# Editing an antibody Fv against SecA

The target is the preprotein translocase subunit SecA from Legionellaceae, or possibly one domain of it.

Target sequence: MNDELDSKKMNEMDILRLFYDEMVAQGVTREQVFLSIEEEAAAKLSQKIKAPVSVEDAQKLADICIANEWLERTTADPNYKYLSLTENGLQIVLVNQYT

Starting Fv, numbered sequentially along each chain: VH: QVQLVQSGAEVKKPGASVKVSCKASGYIFLIYLMHWVRQAPGQGLEWMGRILPAVGVTKYAPRLQDRVTMTRDTSTSTVYMELSSLRSEDTAVYYCAREGDASLYYWGQGTTVTVSS VL: DVVMTQSPLSLPVTLGQPASISCKSSQSLLFPNGKSSLNWFQQRPGQSPRRLIYWASNRASGVPDRFSGSGSGTDFTLKISRVEAEDVGVYYCMQNTPQSTTFGQGTRLEIK

Predicted complex (target, then binder):
């Protein structure tokens, strides 16, 4: 029962930063970045935070981001495919990086 | 109340450089791409490039990439477009335009650059 | 490089009649969300361009409902259901993808 300690090391900002880092890498606006929170995203998160990341834990954090309207679904299916960063989500990520 | 206010008209000789500014207000400068688009007299619109102000990363039209440089100053919410080695064919109105809805939502008033001997 | 090709380049239209402008992309503009990054702009004589349509079919704020956009992927159309005198000008399609942003050549709409 140590999952609570592991989840405190990664938070919802790490999910939002995946989208922001992709914006920067491609030099595009948030509206042109679509990421699926699945195996590839979990692996990328693991590399960025230098700790193991399960798909389930990443998806739980994505749910928080969606509930706060920082991410949105872009397809009709209620899954984790092709999520997009909202304007509010980008503002949150920028405040976290520059303050 | 989003405003994009560009610097004034310029007259330049062939071989010189020009630097056009675009001061933004009324929105969060860092989070929207700024594009530069030009229009030669009687011609269509030509995309020159874009910049993401948060980090300064750019993308340029291939035809212009060797001569164009885009920068920004986050403290003044201003983007710049510099075009070097000017030719008479560079005579145009130069527009900055802020991206929104994956489109060019707000446009500056335009800056006329005239290149003549 | 994404090439945008408009047709016709010149479009004389009788007042009150429909007008249609085609725009074709050399590459698909389709994004994972099922939308296409295709935009239409109007430029009236002596003015800056004005946004008409974004994401292929969404009308920008303040644009009359006689303007409509359609199409997906590579083939797109701007329609004006009943042309009015104020519609005179040049119409541009524009693609906006991570690779680049490119305008079509423009279509000059005139009242005949």
């Amino acid at each position: 029962m140590n999952d609570e300690l592991d989840s405190k090391k990664m938070n919802e900002m790490d999910i939002l930063r995946l989208f922001y880092d992709e914006m920067v890498a491609q030099g595009v606006t948030r509206e042109q970045v679509f990421l699926s929170i699945e195996e590839e995203a979990a692996a990328k998160l693991s590399q960025k935070i230098k700790a193991p990341v399960s798909v389930e834990d990443a998806q739980k954090l994505a749910d928080i981001c969606i509930a706060n309207e920082w991410l949105e679904r872009t397809t009709a299916d209620p899954n984790y495919k092709y999520l997009s960063l909202t304007e509010n989500g980008l503002q949150i990520v920028l405040v976290n990086q520059y303050t | 109340q989003v405003q994009l206010v560009q610097s004034g008209a310029e007259v330049k000789k062939p071989g010189a450089s020009v630097k056009v500014s675009c001061k933004a207000s009324g929105y969060i400068f860092l989070i929207y791409l700024m594009h530069w688009v030009r229009q030669a007299p009687g011609q269509g619109l030509e995309w020159m490039g874009r910049i993401l102000p948060a980090v300064g990363v750019t993308k340029y039209a291939p035809r212009l990439q060797d001569r164009v440089t885009m920068t920004r100053d986050t403290s003044t919410s201003t983007v710049y477009m510099e075009l070097s080695s000017l030719r008479s064919e560079d005579t145009a109105v130069y527009y900055c335009a802020r991206e929104g809805d994956a489109s060019l939502y707000y446009w500056g008033q335009g800056t006329t650059v005239t290149v003549s001997s | 490089d994404v090439v945008m090709t408009q047709s016709p380049l010149s479009l004389p239209v009788t007042l009150g009649q429909p007008a249609s402008i085609s725009c074709k992309s050399s590459q698909s503009l389709l994004f994972p969300n099922g939308k296409s990054s295709l935009n239409w702009f109007q430029q009236r004589p002596g003015q800056s361009p004005r946004r008409l349509i974004y994401w292929a079919s969404n009308r920008a704020s303040g644009v009359p409902d006689r303007f409509s956009g359609s199409g997906s992927g590579t083939d797109f159309t701007l329609k004006i259901s009943r042309v009015e005198a104020e519609d005179v000008g040049v119409y541009y399609c524009m693609q906006n993808t991570p690779q680049s942003t490119t305008f079509g050549q423009g279509t000059r709409l005139e009242i005949k």

Every structure and every effect on binding here is a computed prediction, not a measurement.

## VH Glu99Ala

After VH Glu99Ala, is the Fv predicted to bind more or less avidly?

Result: Less avidly, the prediction suggests, so the starting design remains the baseline.

VH Glu99, in CDR-H3, sits close to the like charge of target Glu31. Alanine should remove that repulsion, yet the variant cannot be placed reliably on the target. The glutamate may do something useful, such as supporting its loop.

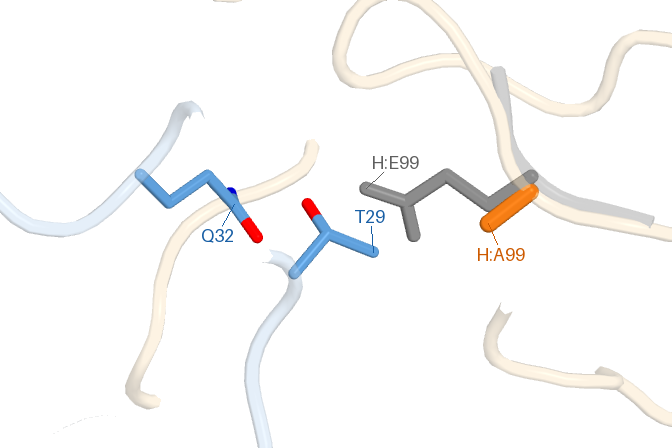
VH Glu99Ala near target Thr29 and Gln32, with the old side chain gray, the new one orange and target residues blue. These views use one predicted model apiece and draw its polar contacts as dashes; a bond that most other predictions lack is treated as absent in the text.

## VH Ala54Tyr + VL Phe31Leu

Does VH Ala54Tyr + VL Phe31Leu weaken or strengthen predicted binding?

Result: It greatly weakens predicted binding.

In the baseline, VH Ala54 in CDR-H2 makes a backbone hydrogen bond with target Tyr98, and VL Phe31 in CDR-L1 rests against target Gln32 and Phe34. The variant has no dependable binding mode. Tyrosine may be too bulky, or leucine a poor substitute for the ring.

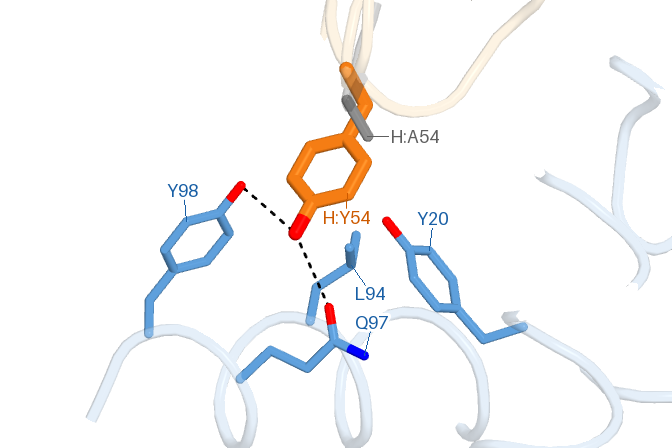
VH Ala54Tyr with target Tyr20, Leu94, Gln97 and Tyr98.

## VH Arg50Gln + VL Pro32Trp + VL Thr97His

If we introduce VH Arg50Gln + VL Pro32Trp + VL Thr97His, does modelled binding go down?

Result: Yes, it is predicted to drop sharply.

Beforehand, VH Arg50 hydrogen-bonds to the backbone of target Gly27, VL Pro32 lies against target Phe34 and Tyr82, and VL Thr97 grazes target Gln32. Afterwards, the complex is too uncertain to read. Glutamine's shorter reach and tryptophan's bulk are both plausible causes.

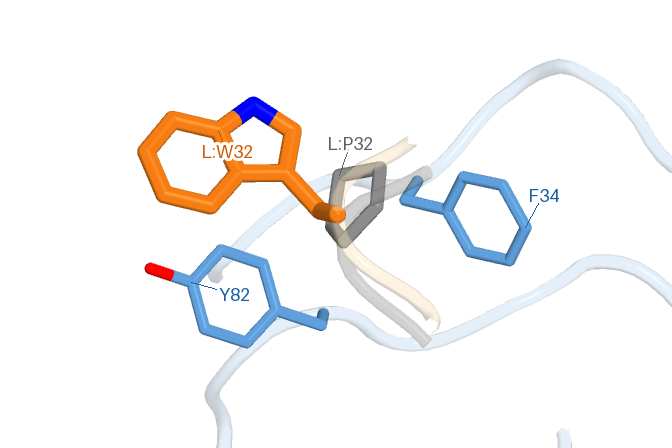
VL Pro32Trp with target Phe34 and Tyr82.

## VH Tyr32Lys + VH Arg50Phe + VL Pro32Val

Does the VH Tyr32Lys + VH Arg50Phe + VL Pro32Val variant gain or lose computed affinity?

Result: It loses a great deal of computed affinity.

This replaces the CDR-H1 tyrosine that hydrogen-bonds to target Glu87, the arginine that bonds to target Gly27, and the proline beside target Phe34 and Tyr82. Phenylalanine's side chain cannot donate a hydrogen bond, but with three edits and no trustworthy pose, the cause stays open.

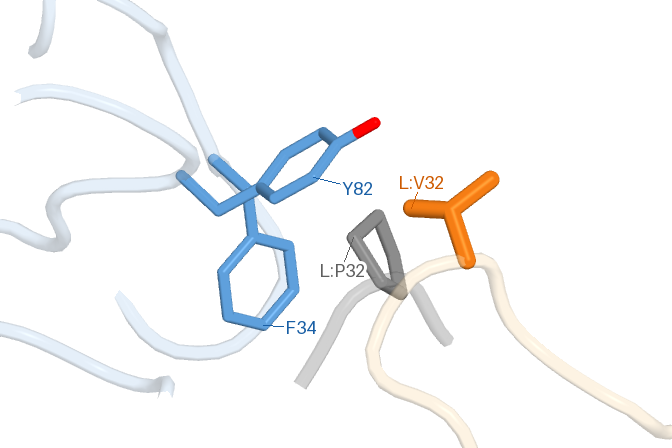
VL Pro32Val, laid onto the earlier design's pose, with target Phe34 and Tyr82.

## VH Ile31Leu + VH Asp101His

After VH Ile31Leu + VH Asp101His, is the Fv expected to bind more or less avidly?

Result: More avidly, by prediction, and this becomes the baseline.

VH Leu31 keeps isoleucine's contacts with target Glu87, Leu90 and Leu94 and adds Gln91 on the same helix. VH His101 keeps the backbone hydrogen bond to target Glu31 without aspartate's like charge. VH Leu52 also picks up target Val24. Leucine may fit the helix better, though neither edit is tested alone.

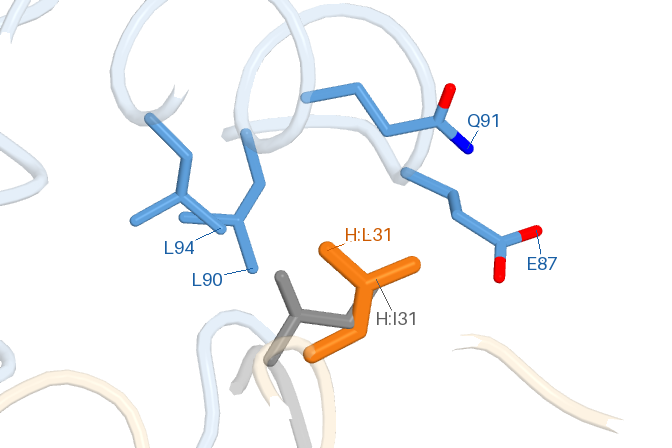
VH Ile31Leu with target Glu87, Leu90, Gln91 and Leu94.

## VL Asn33Asp

Does VL Asn33Asp weaken or strengthen modelled binding?

Result: It weakens modelled binding.

Either residue at this CDR-L1 position sits against target Phe34 and Thr74. Since their shapes are so similar, the likely cost is a negative charge beside an aromatic ring, or the loss of the amide's hydrogen-bond donor.

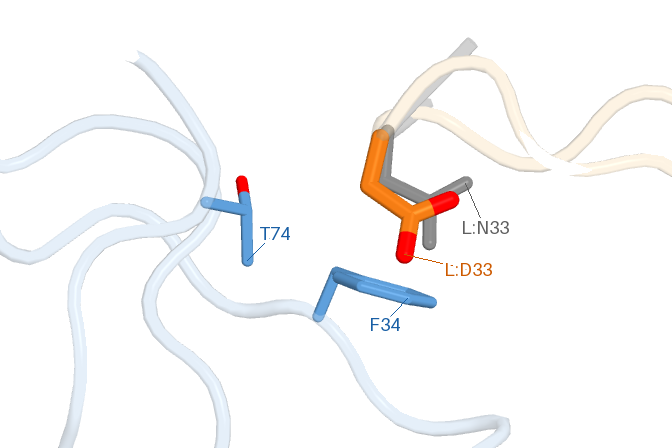
VL Asn33Asp with target Phe34 and Thr74.

## VL Asn96Leu

If we introduce VL Asn96Leu, does predicted binding go down?

Result: Yes, predicted binding falls steeply.

The backbone hydrogen bond from this CDR-L3 position to target Gln32 survives, and VL Pro98 gains contact with the same glutamine. The contacts do not explain the loss, though asparagine may help shape the loop.

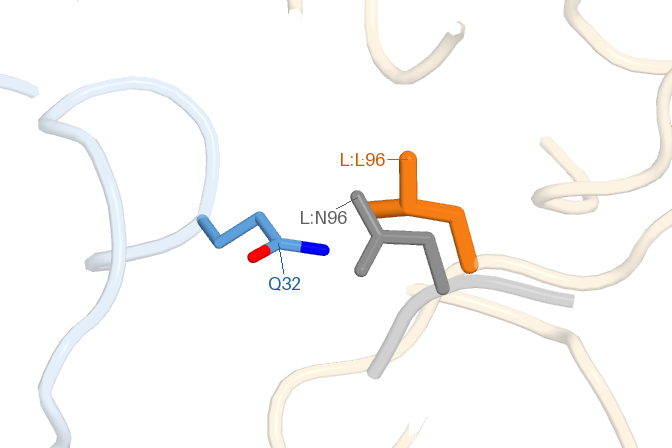
VL Asn96Leu with target Gln32.

## VH Tyr32Ala + VH Gly100Pro

Does VH Tyr32Ala + VH Gly100Pro gain or lose predicted affinity against the baseline?

Result: It loses predicted affinity by a wide margin.

Alanine gives up the hydrogen bond to target Glu87, while proline, like glycine, only brushes target Glu31. A new hydrogen bond between VH Glu99 and target Thr29 apparently cannot compensate. The missing tyrosine, a stiffer CDR-H3, or both could be responsible.

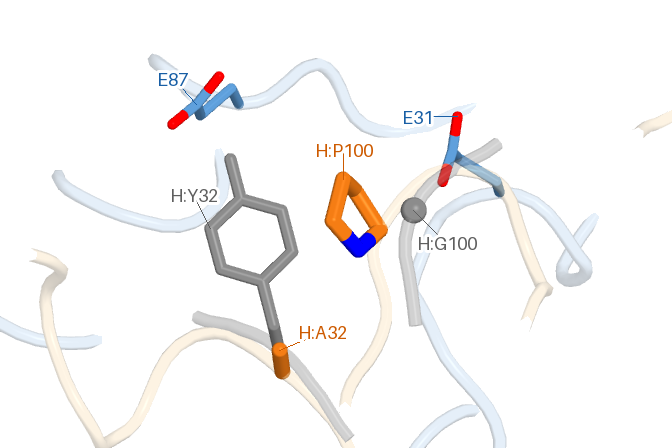
VH Tyr32Ala + VH Gly100Pro with target Glu31 and Glu87.

## VH Ala54Ser

After VH Ala54Ser, is modelled binding more or less avid?

Result: More avid, as computed, so serine joins the baseline.

By now VH Ala54 only skims target Tyr20 and Leu94, and serine does the same, while VL Pro32 loses contact with target Phe34. These contacts offer no clear explanation, but a small hydroxyl could suit the neighboring tyrosine.

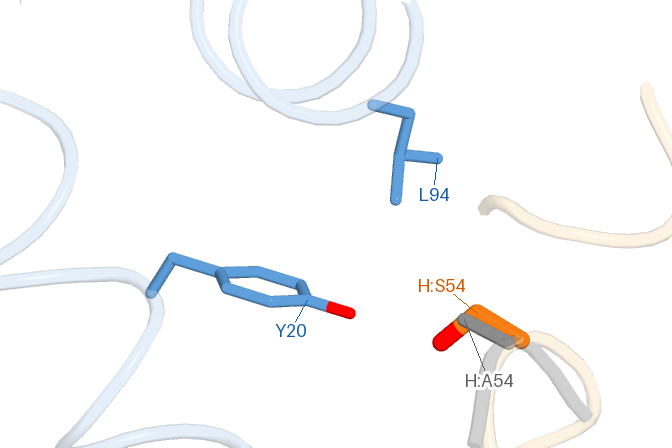
VH Ala54Ser with target Tyr20 and Leu94.

## VH Pro53Leu + VH His101Asp + VH Tyr105Lys

Does VH Pro53Leu + VH His101Asp + VH Tyr105Lys weaken or strengthen predicted binding?

Result: It strengthens predicted binding, and all three edits carry forward.

VH positions 53 and 105 make no consistent target contact before or after, so any effect is probably indirect, through loop shape or overall charge. VH Asp101 returns, keeping the backbone hydrogen bond to target Glu31 and restoring the like-charge pairing. Histidine is evidently dispensable here.

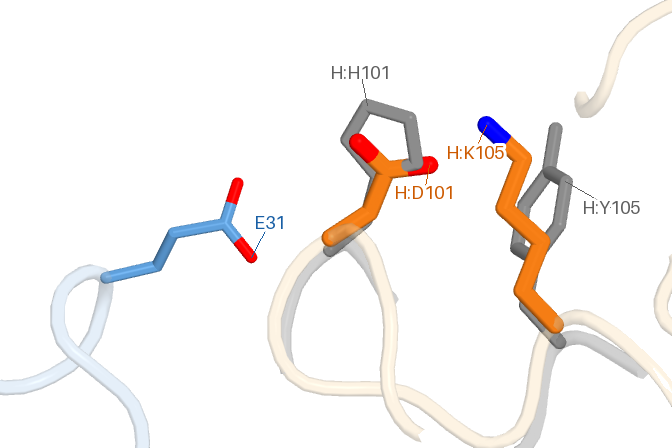
VH His101Asp + VH Tyr105Lys with target Glu31.

## VH Tyr32Asp + VH Leu33Ile

If we introduce VH Tyr32Asp + VH Leu33Ile, does computed binding go down?

Result: Yes, computed binding drops.

Isoleucine preserves the packing against target Val28 and Thr29, but aspartate loses the hydrogen bond to target Glu87, which it may repel. VH Ile28 and Leu31 both let go of target Gln91, and VH Leu31 also leaves target Glu87. New contacts with target Tyr20, Gly27 and Phe34 seem not to make up for this.

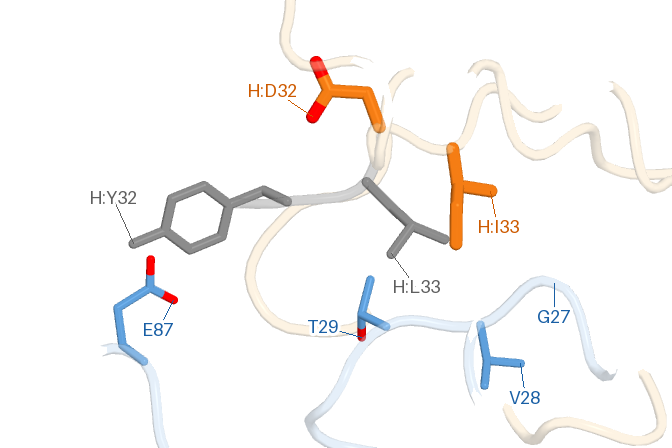
VH Tyr32Asp + VH Leu33Ile with target Gly27, Val28, Thr29 and Glu87.

## VL Ser36Asn

Does the VL Ser36Asn variant gain or lose expected affinity?

Result: Neither; predicted affinity is about the same, and the baseline keeps serine.

Neither residue engages the target steadily from this CDR-L1 position, which probably explains why a modest polar swap is tolerated.

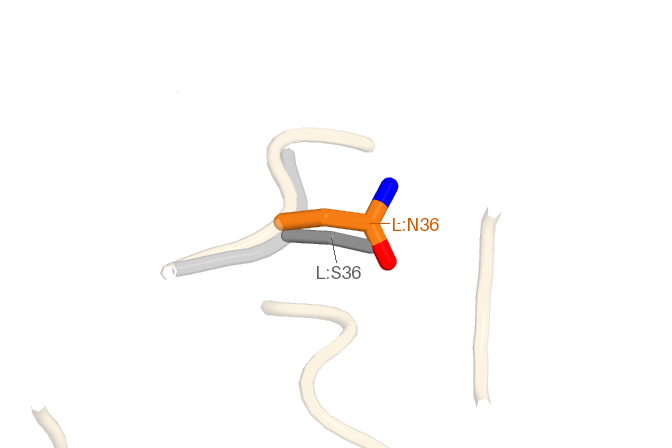
VL Ser36Asn, with no target residue close enough to draw.

## VH Leu30Ile + VH Leu31Thr

After VH Leu30Ile + VH Leu31Thr, is the Fv predicted to bind more or less avidly?

Result: Far less avidly, according to the prediction.

VH position 30 loses its light touch on target Leu94. VH Thr31 meets only that leucine, whereas VH Leu31 covers target Glu87, Leu90 and Gln91. The hydrogen bond from VH Tyr32 to target Glu87 also goes, as does the packing of VH Ile28 on target Gln91 and VH Leu52 on target Met23. Together, the edits appear to unseat CDR-H1.

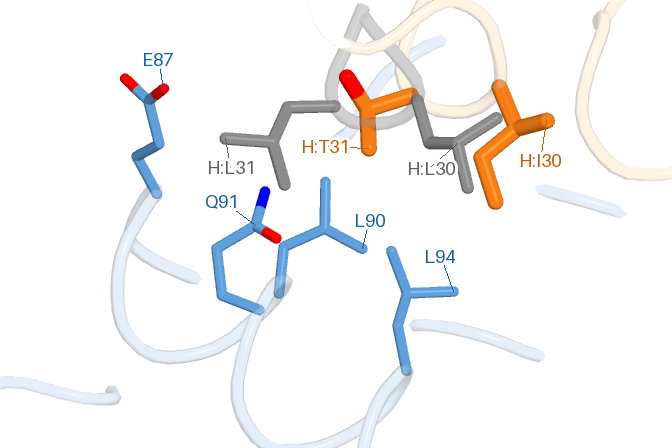
VH Leu30Ile + VH Leu31Thr with target Glu87, Leu90, Gln91 and Leu94.

## VL Thr97Leu

Does VL Thr97Leu weaken or strengthen computed binding?

Result: Neither; computed binding is roughly steady, and the edit is not kept.

Threonine in CDR-L3 just reaches target Gln32, and leucine makes no lasting contact. That marginal touch seems to contribute little.

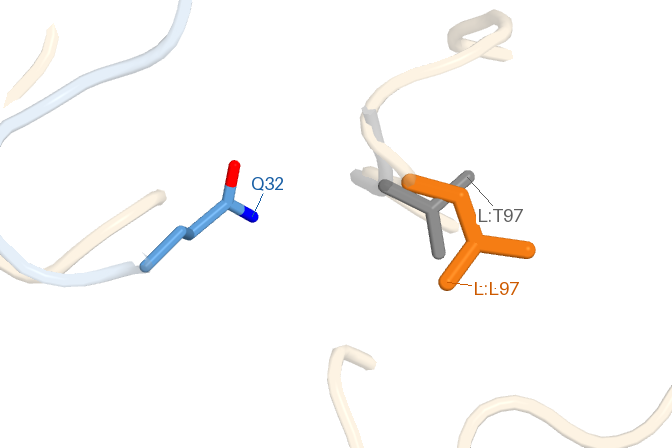
VL Thr97Leu with target Gln32.

## VL Phe31Tyr + VL Pro98Asp

If we introduce VL Phe31Tyr + VL Pro98Asp, does predicted binding go down?

Result: Yes, it is expected to drop.

Tyrosine keeps the ring against target Gln32 and Phe34 and adds a hydrogen bond to that glutamine. Aspartate, however, hardly reaches target Gln26 and Val28, where proline nestles. VL Pro32 regains target Phe34, while VL Asn33 loses a hydrogen bond to target Thr74. Trading proline's packing for a charge is a plausible cost, but the edits are not separated.

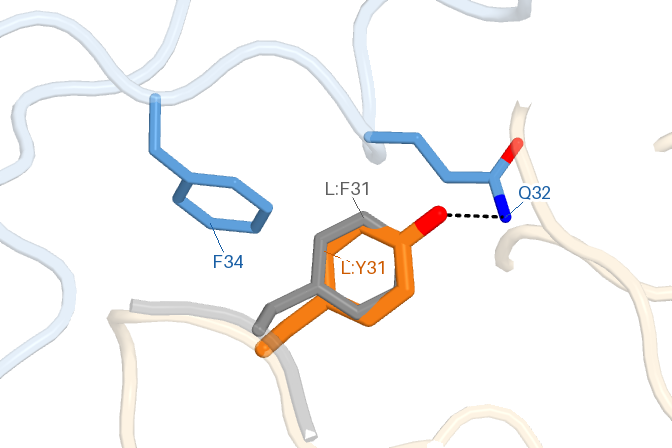
VL Phe31Tyr with target Gln32 and Phe34.

## VL Phe31Pro

Does the VL Phe31Pro variant gain or lose modelled affinity?

Result: It loses modelled affinity.

Phenylalanine spans target Gln32 and Phe34, and proline holds on to neither. This single edit suggests the ring's broad surface matters, although proline may also distort CDR-L1.

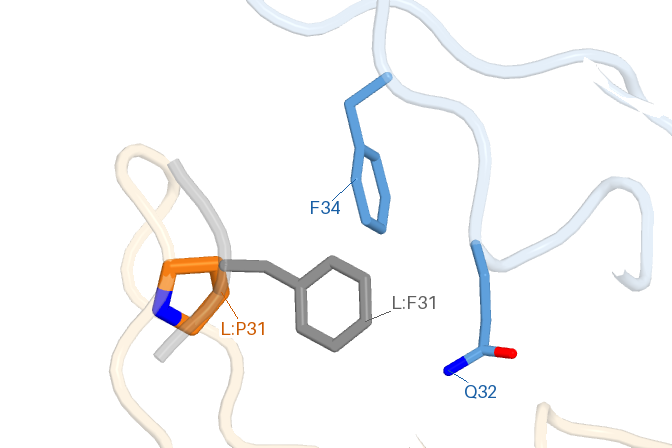
VL Phe31Pro with target Gln32 and Phe34.

## VH Leu52Ala + VL Pro32Val + VL Trp55His

After VH Leu52Ala + VL Pro32Val + VL Trp55His, is predicted binding more or less avid?

Result: Much less avid, as modelled, so the baseline stands.

VH Leu52 covers target Met23 and Val24, VL Pro32 meets target Tyr82, and VL Trp55 in CDR-L2 leans on target Gln32 and Phe34. The variant finds no convincing placement. Lost hydrophobic surface is a reasonable guess, with no single edit identifiable as the cause.

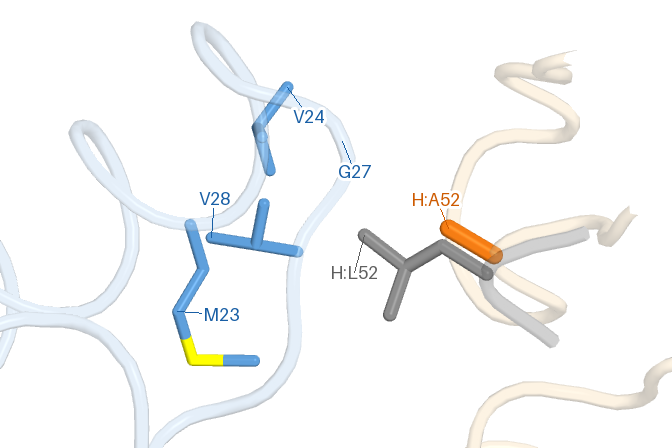
VH Leu52Ala with target Met23, Val24, Gly27 and Val28.

## The final design

The best design carries VH Ile31Leu + VH Pro53Leu + VH Ala54Ser + VH Tyr105Lys. It is predicted to bind far better than the starting Fv, with a confidently modelled interface.

Final Fv: VH: QVQLVQSGAEVKKPGASVKVSCKASGYIFLLYLMHWVRQAPGQGLEWMGRILLSVGVTKYAPRLQDRVTMTRDTSTSTVYMELSSLRSEDTAVYYCAREGDASLKYWGQGTTVTVSS VL: DVVMTQSPLSLPVTLGQPASISCKSSQSLLFPNGKSSLNWFQQRPGQSPRRLIYWASNRASGVPDRFSGSGSGTDFTLKISRVEAEDVGVYYCMQNTPQSTTFGQGTRLEIK

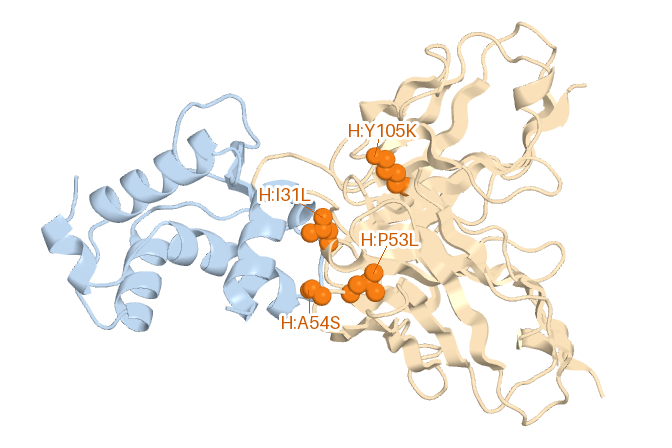
The final complex, with the target pale blue, the binder pale orange and side chains that differ from the start as orange spheres.

## What this target wants

Along the target helix from Glu87 to Leu94, the predictions favor leucine at VH 31 and a hydrogen-bonding tyrosine at VH 32, with VH Ile28 alongside. Every variant replacing that tyrosine fares worse, though each carries other edits.

Around target Tyr20 to Thr29, they favor nonpolar packing from VH Leu33, Leu52 and Val55 and VL Pro98, with VH Arg50 bonding to the target backbone. A small polar residue suits VH 54, where serine hydrogen-bonds to target Tyr20 in the final model. VH Asp101 and Ala102 hold target Glu31 through backbone hydrogen bonds.

At target Gln32, Phe34, Thr74 and Tyr82, the favored arrangement has aromatic rings at VL 31 and 55, proline at VL 32 and neutral asparagines at VL 33 and 96.

Single edits argue against proline at VL 31, aspartate at VL 33, leucine at VL 96 and alanine at VH 99, while VL 36 and 97 tolerate the swaps tried. Avoid assuming that every nearby like charge needs removing: the design with the best predicted binding keeps both VH Glu99 and VH Asp101.